Q: A lone cysteine sits among hydrophobic side chains on the target, a LytTr DNA-binding domain-containing protein from Bacillaceae. What are we starting from?

Target: MPVPYEEVMFLEAHNRKTWVQSERGTGTHKFTLSEVEFHLPEEMFLRCHRSYIINVNYIVEIQPDSHSTFLLVMKDGTKIPVSQTYASQFRRILSF

Starting minibinder: MSEEEYEKVKEFIETLSMEEKRKLFIALFVKFLRSKEDVVEVEFETESGKKVTVRISRERFQEAYKEYRKEAEAQ

Modelled complex:
């Protein structure tokens, strides 16, 4: 079922599927996160982990998790990790 | 940004509830994620409906965010 980009909170790679979490509920996508990433608006979506792409407009809190990594709290309360590979941009802005 | 500009932003931030501060800092963070500029602006609406344009440099944002985190952790 198509969901406008604006309503997607995040995408998750889990159990060999690409899950799409939106305000309307949970769906699936036929492409991998790596494939989907190229089709998503760069100004709205950010790859923060090999298993996650998040919509930046649904972040409600940013928590430090360990040295150089973070947790993103999404509007629905889900905590999404920013792995070390992706964390540098966050560190530069947040000065952790 | 000048010390005068930052002092006005700091005074404004101090008037905000902890929830309003959290929302403001997320909005600013998102602007910095999308911008290569050292200074960003957001239009912020308080819980009472007041609209304020907040302009801040990356360095000053980092200072203000660090103070906010200390305040949040102390509660």
């Amino acid at each position: 079922m198509p969901v406008p980009y604006e309503e997607v909170m995040f995408l998750e790679a889990h159990n060999r599927k690409t899950w799409v979490q939106s305000e309307r509920g949970t769906g699936t996508h036929k492409f991998t996160l790596s494939e989907v990433e190229f089709h998503l608006p760069e100004e709205m979506f950010l790859r923060c982990h090999r298993s996650y792409i998040i919509n930046v407009n649904y972040i409600v809190e940013i928590q430090p998790d360990s040295h150089s990594t973070f947790l993103l709290v999404m509007k629905d309360g889900t905590k999404i990790p920013v792995s070390q590979t992706y964390a540098s941009q966050f560190r530069r802005i947040l000065s952790f | 940004m000048s010390e005068e500009e930052y002092e006005k932003v700091k005074e404004f931030i101090e008037t905000l509830s902890m929830e309003e501060k959290r929302k403001l800092f997320i909005a600013l963070f998102v602007k910095f994620l999308r911008s290569k500029e050292d200074v960003v602006e957001v239009e912020f609406e308080t819980e009472s409906g007041k609209k304020v344009t907040v302009r801040i440099s990356r360095e000053r944002f980092q200072e203000a965010y660090k103070e906010y985190r200390k305040e949040a952790e102390a509660q």

A: The binder rests its second and third helices on a largely hydrophobic surface that includes target I59, I62, F90 and I93. Every structure and outcome here is a computed prediction, with no laboratory measurement behind it. Replacements are always in the binder, and each candidate is compared with the parent sequence, the best design so far.

Q: What does R to Y at position 69 do?

A: It scores above the start and becomes the parent sequence. In helix 3, R69 only grazes target P64 and F96, whereas the tyrosine lies against target Q63 and P64. The ring probably covers this edge better.

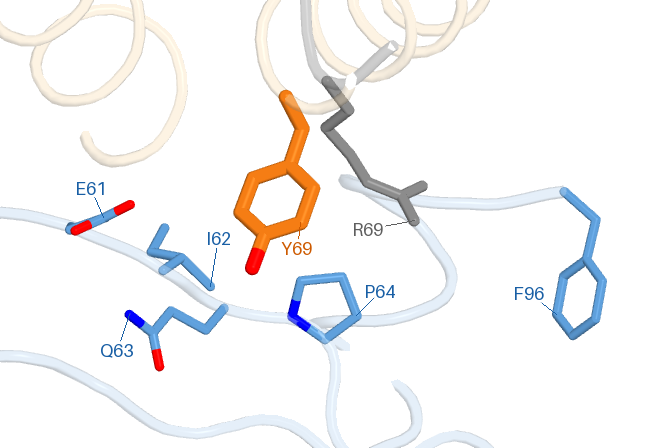
R to Y at position 69 near target Q63, P64 and F96, with the old side chain gray, the new one orange and target residues blue. The close-ups each come from a single predicted structure, whose polar contacts are dashed; the discussion ignores those that don't recur across predictions.

Q: And I to L at position 26, F to L at 29, A to L at 64 and Y to I at 69?

A: That is a large predicted loss, with no reliable placement of the binder. In the parent sequence, helix 2 sets I26 against target residues 59 to 62 and F29 against target I62, F90, I93 and L94. Reshaping both may spoil the fit, but no replacement can be singled out.

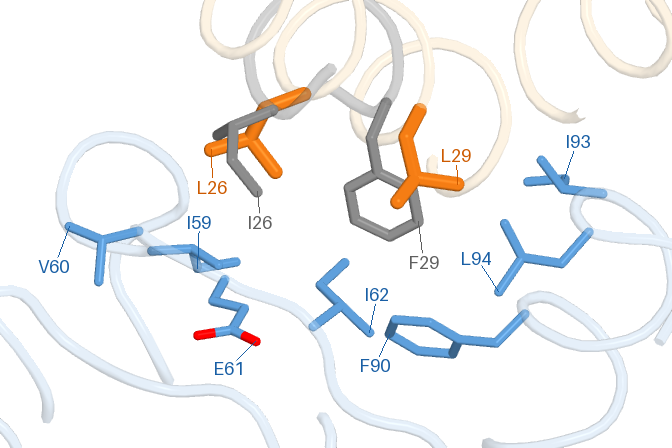
F to L at position 29 and I to L at 26, near target I59, I62 and F90.

Q: What about R to Y at position 22, R to L at 58, F to L at 61 and Y to F at 65?

A: The candidate scores below the parent sequence, and its pose is uncertain. The replacements disturb contacts with target V60, R92, I93 and L94 and remove the hydroxyl that lets binder Y65 hydrogen bond to the target I62 backbone. Which matters most is unclear.

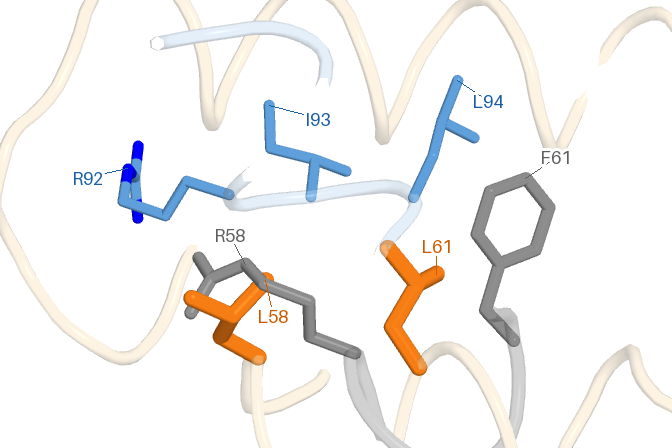
R to L at position 58 and F to L at 61, near target R92, I93 and L94.

Q: Suppose we take R to M at position 58 alone.

A: This is predicted to stabilize the complex and is carried forward. Binder R58, in helix 3, puts a positive charge beside target R92. Methionine keeps the contact with target I93 and probably helps by removing that repulsion.

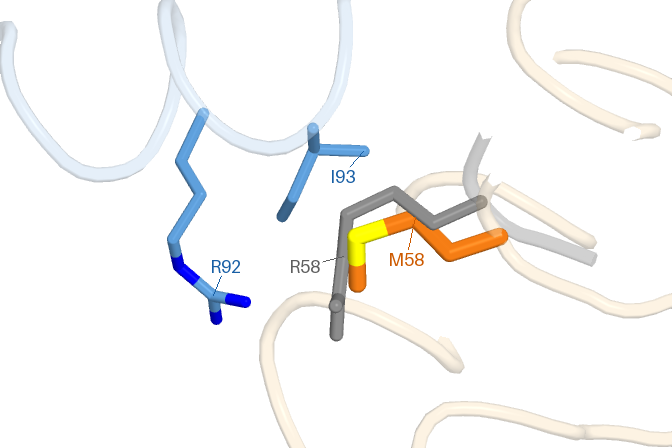
R to M at position 58, near target R92 and I93.

Q: How does F to Y at position 61 fare?

A: It scores about level, so the parent sequence stays. The helix 3 ring still meets target I93 but leaves L94, while the backbone of binder F32 gains a hydrogen bond to target R92. These changes may offset each other.

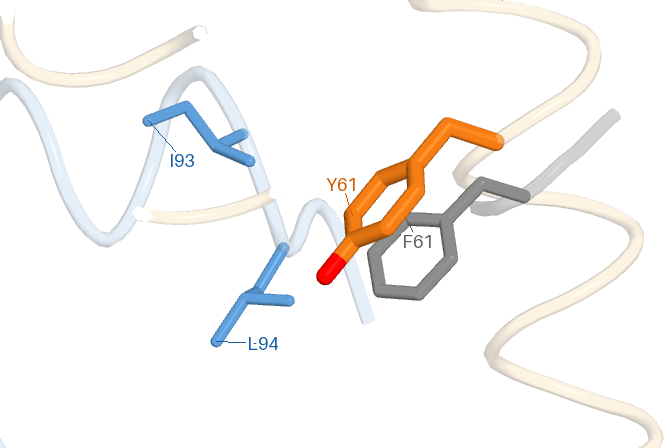
F to Y at position 61, near target I93 and L94.

Q: What comes of R to H at position 22 with I to V at 26?

A: A predicted gain, and both are kept. Both helix 2 positions trade contact with target V60 for E61, and the valine still touches target I59 and I62. Shorter side chains may sit better against this strand, though their separate effects are unknown.

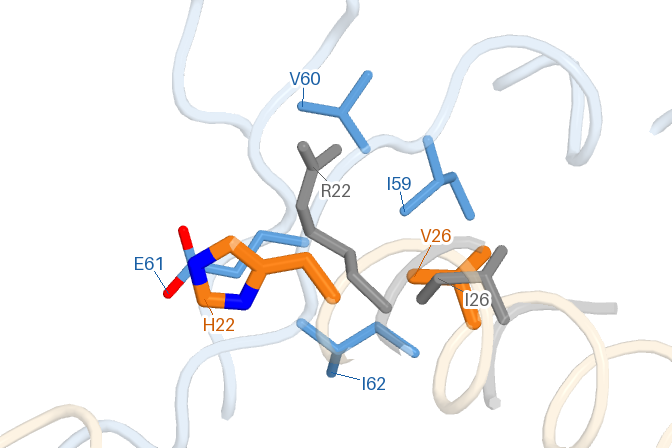
I to V at position 26 and R to H at 22, near target I59, V60, E61 and I62.

Q: Now L to W at position 33, R to V at 34, Q to S at 62 and Y to R at 69?

A: This candidate scores above the parent sequence and replaces it. The pose shifts. Where binder L33 touches target Q89 and I93, the tryptophan reaches from helix 2 to L46, V82, A87, F90 and the lone cysteine, C48, apparently filling a hydrophobic pocket.

Position 34 exchanges a hydrogen bond to the target E43 backbone for contact with L46. Binder S62 rests on target I93 without the glutamine's bonds to the target backbone, and the restored R69 forms a salt bridge with target E61. The gain belongs to the set as a whole.

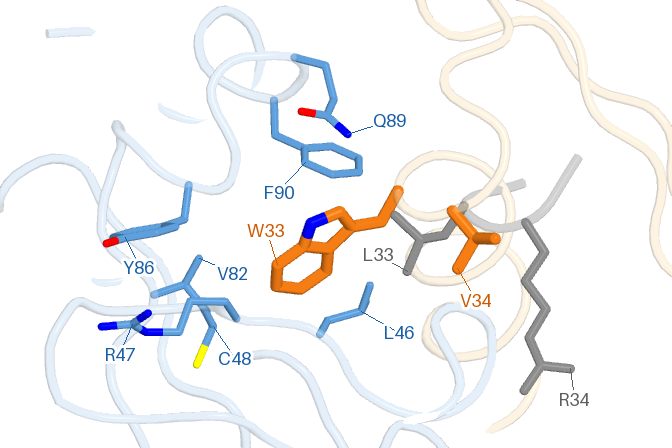
L to W at position 33 and R to V at 34, near target L46, C48, V82 and F90.

Q: How about V to M at position 26, F to V at 32, V to E at 34 and K to I at 36?

A: They are predicted to destabilize the complex greatly, leaving no dependable pose. Shrinking binder F32 could uncover target F90, and a glutamate at 34 would put a charge beside target L46. Crowding at 26 is also possible, while binder K36 only brushes target Q89.

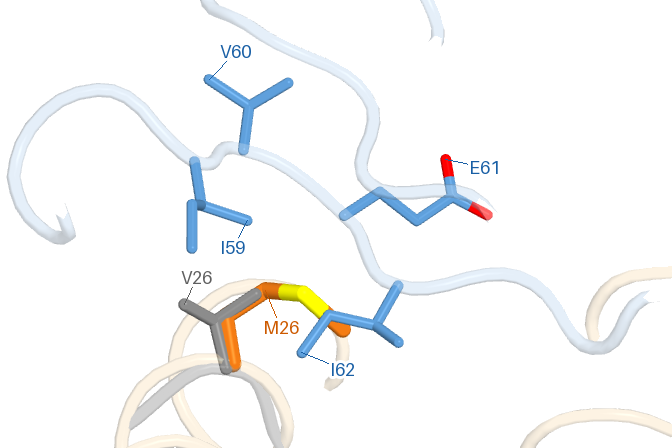
V to M at position 26, laid onto the parent sequence's pose near target I59, E61 and I62.

Q: And V to I at position 26, W to L at 33, S to K at 48 and S to K at 62?

A: The result scores far below the parent sequence. The pose moves, and binder L33 reaches none of target C48, V82 or A87. Binder I26 trades target I59 for V60, and K48 makes no lasting contact. Binder K62 adds hydrogen bonds to target R92 and S95, which apparently cannot make up for the lost packing.

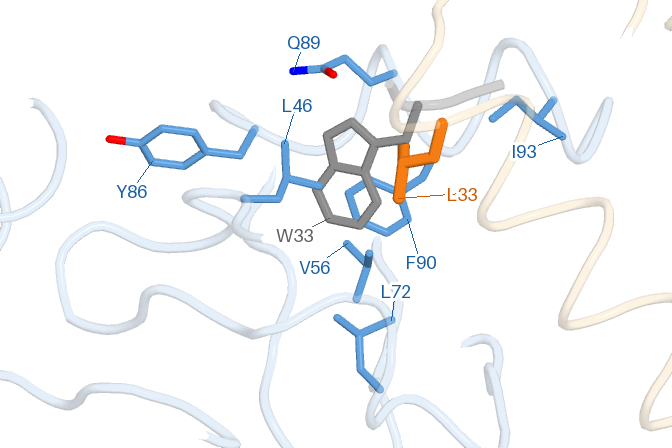
W to L at position 33, near target L46, Q89, F90 and I93.

Q: What follows from V to I at position 34, E to I at 59, Y to F at 65 and E to A at 73?

A: The prediction hardly changes, and none is kept. Binder F65 loses the hydrogen bond to the target I62 backbone but packs against I62, P64 and F70, so the hydroxyl seems dispensable in this combination. Binder I34 adds contact with target E43, and the two glutamates have little contact to lose.

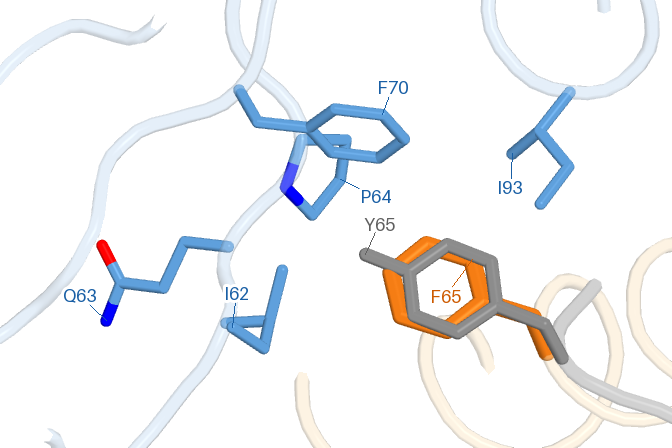
Y to F at position 65, near target I62, P64 and F70.

Q: Take F to H at position 29, F to Y at 32, K to F at 36 and M to K at 58.

A: The predicted loss is large, and no clear pose emerges. Binder F29, F32 and M58 all touch target F90 in the parent sequence. Making all three more polar plausibly suits that hydrophobic ring poorly.

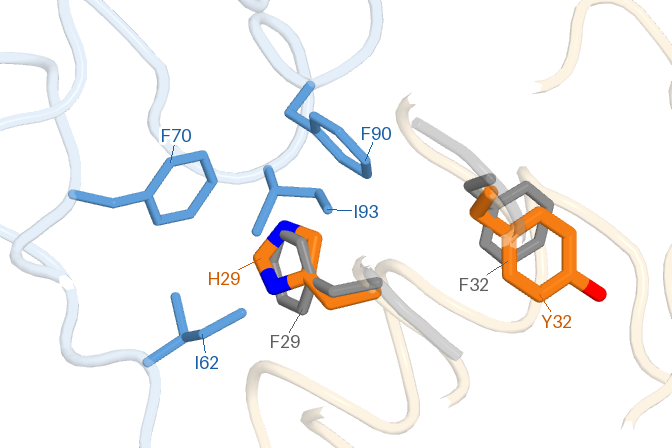
F to H at position 29 and F to Y at 32, laid onto the parent sequence's pose near target I62, F70 and F90.

Q: What of F to W at position 29, V to I at 30, E to Q at 59 and S to R at 62?

A: This scores far below the parent sequence, with the binder's placement unresolved. Larger side chains may crowd target F70, V56 and I93, which binder F29, V30 and S62 respectively touch already.

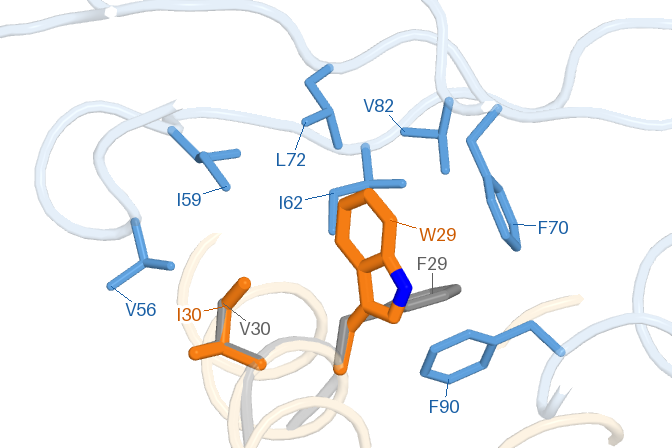
F to W at position 29 and V to I at 30, laid onto the parent sequence's pose near target V56, I62, F70 and F90.

Q: And F to A at position 29 by itself?

A: It is predicted to destabilize the complex severely. The phenylalanine spans target I62, F70 and F90, but alanine reaches only F90, and binder W33 loses target A87. The ring seems both to fill space and to hold its neighbors in position.

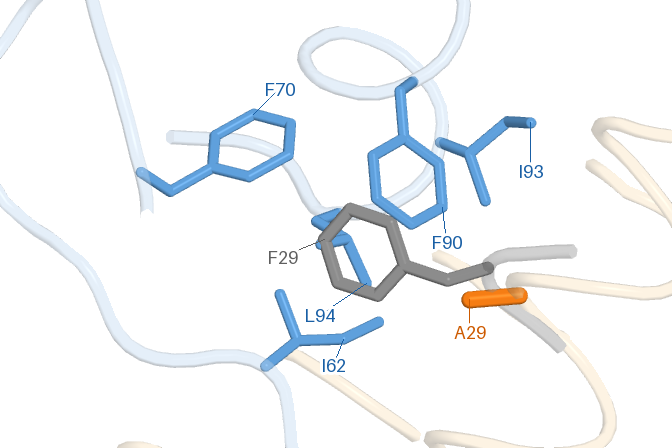
F to A at position 29, near target I62, F70 and F90.

Q: How do H to K at position 22, V to F at 26, V to I at 30 and M to W at 58 turn out?

A: They bring a large predicted loss and no trustworthy pose. Added bulk may not fit where binder V26 meets target I59 and I62, or where M58 meets target Q89 and F90, but the cause is not isolated.

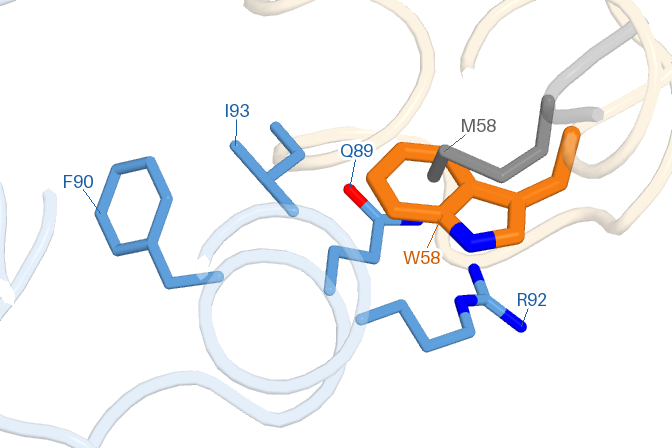
M to W at position 58, near target Q89, F90, R92 and I93.

Q: What about H to R at position 22, V to I at 26, W to L at 33 and M to R at 58?

A: Restoring these starting residues scores far below the parent sequence. The pose shifts, and position 33 withdraws from the pocket at target C48. The arginines hydrogen bond to the backbones of target V60 and R92, but binder R58 again brings like charges together.

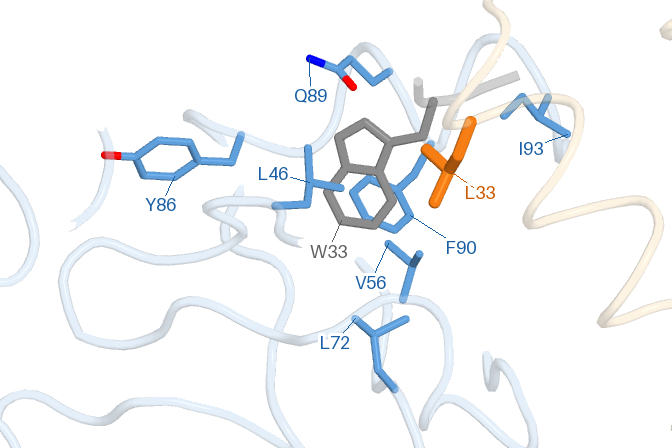
W to L at position 33, near target L46, Q89, F90 and I93.

Q: What does E to D at position 59 do?

A: It is about neutral in the prediction and is not kept. The helix 3 glutamate only skims target R92, while aspartate forms a salt bridge with it. The contacts do not explain why this brings no gain.

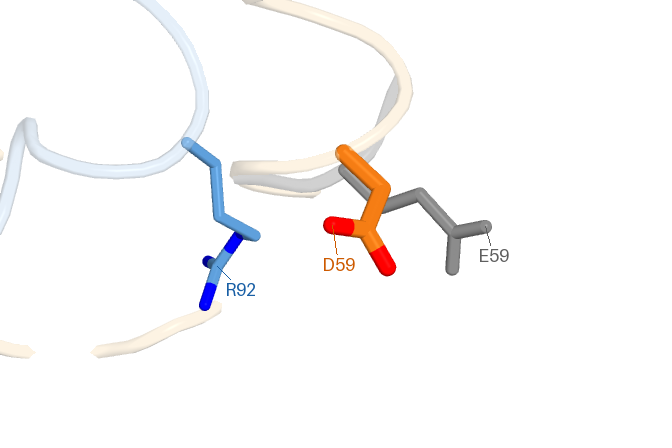
E to D at position 59, near target R92.

Q: And W to L at position 33 alone?

A: That is a predicted loss. Leucine touches target Q89, F90 and I93 but gives up L46, C48, V82 and A87. The pose shifts too, taking binder F29 off target F70. This supports the inference that the large tryptophan ring anchors helix 2.

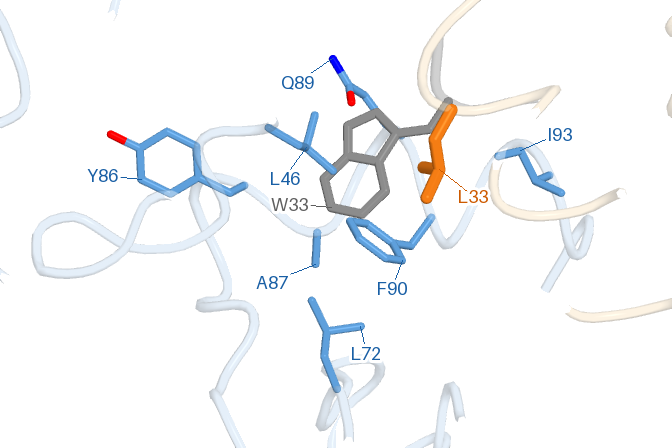
W to L at position 33, near target L46, A87, Q89, F90 and I93.

Q: How does Y to I at position 65 fare?

A: It scores below the parent sequence. Isoleucine packs against target I62, P64 and F70 but cannot hydrogen bond to the I62 backbone, and binder R69 loses its salt bridge with target E61. Since phenylalanine is tolerated in one combination, the ring may matter more than the hydroxyl.

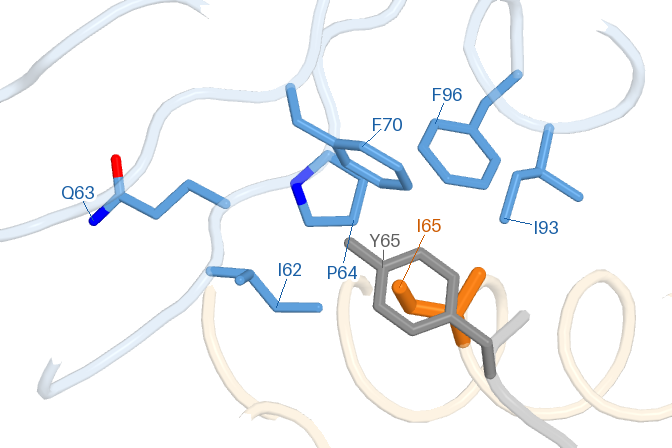
Y to I at position 65, near target I62, P64, F70 and I93.

Q: Which design is best overall?

A: The candidate that introduces W33, which scores far above the start and has a confidently predicted interface. It carries H22, V26, W33, V34, M58 and S62, with position 69 back at arginine.

Final sequence: MSEEEYEKVKEFIETLSMEEKHKLFVALFVKFWVSKEDVVEVEFETESGKKVTVRISMERFSEAYKEYRKEAEAQ

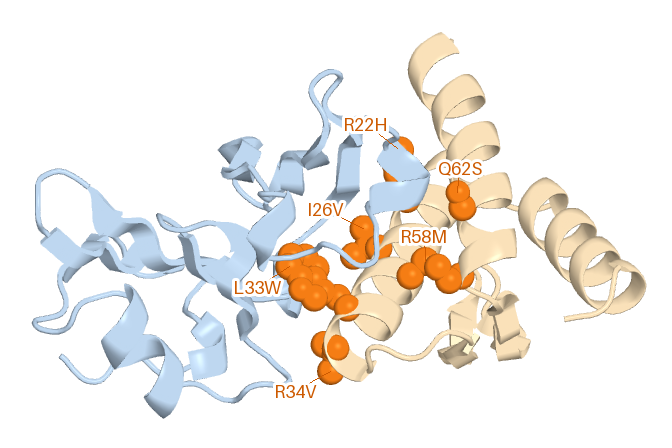
The whole final complex, with the target pale blue, the binder pale orange and side chains that differ from the start as orange spheres.

Q: So what does this target want from a binder?

A: The predictions favor an aromatic core, with binder W33 in the pocket around target C48 and F29 across target I62, F70 and F90. They also favor an aromatic ring at 65 and an uncharged methionine at 58. Around these, the best design sets valines at 26, 30 and 34 against the target, with F32 on target F90, F61 on target I93 and R69 paired with target E61, though these contributions are less well separated.

The predictions argue against shrinking positions 29 or 33, losing the ring at 65 and placing a positive charge at 58. Combinations that crowd the core or make it more polar fare poorly, and an extra hydrogen bond or salt bridge does not reliably bring a predicted gain.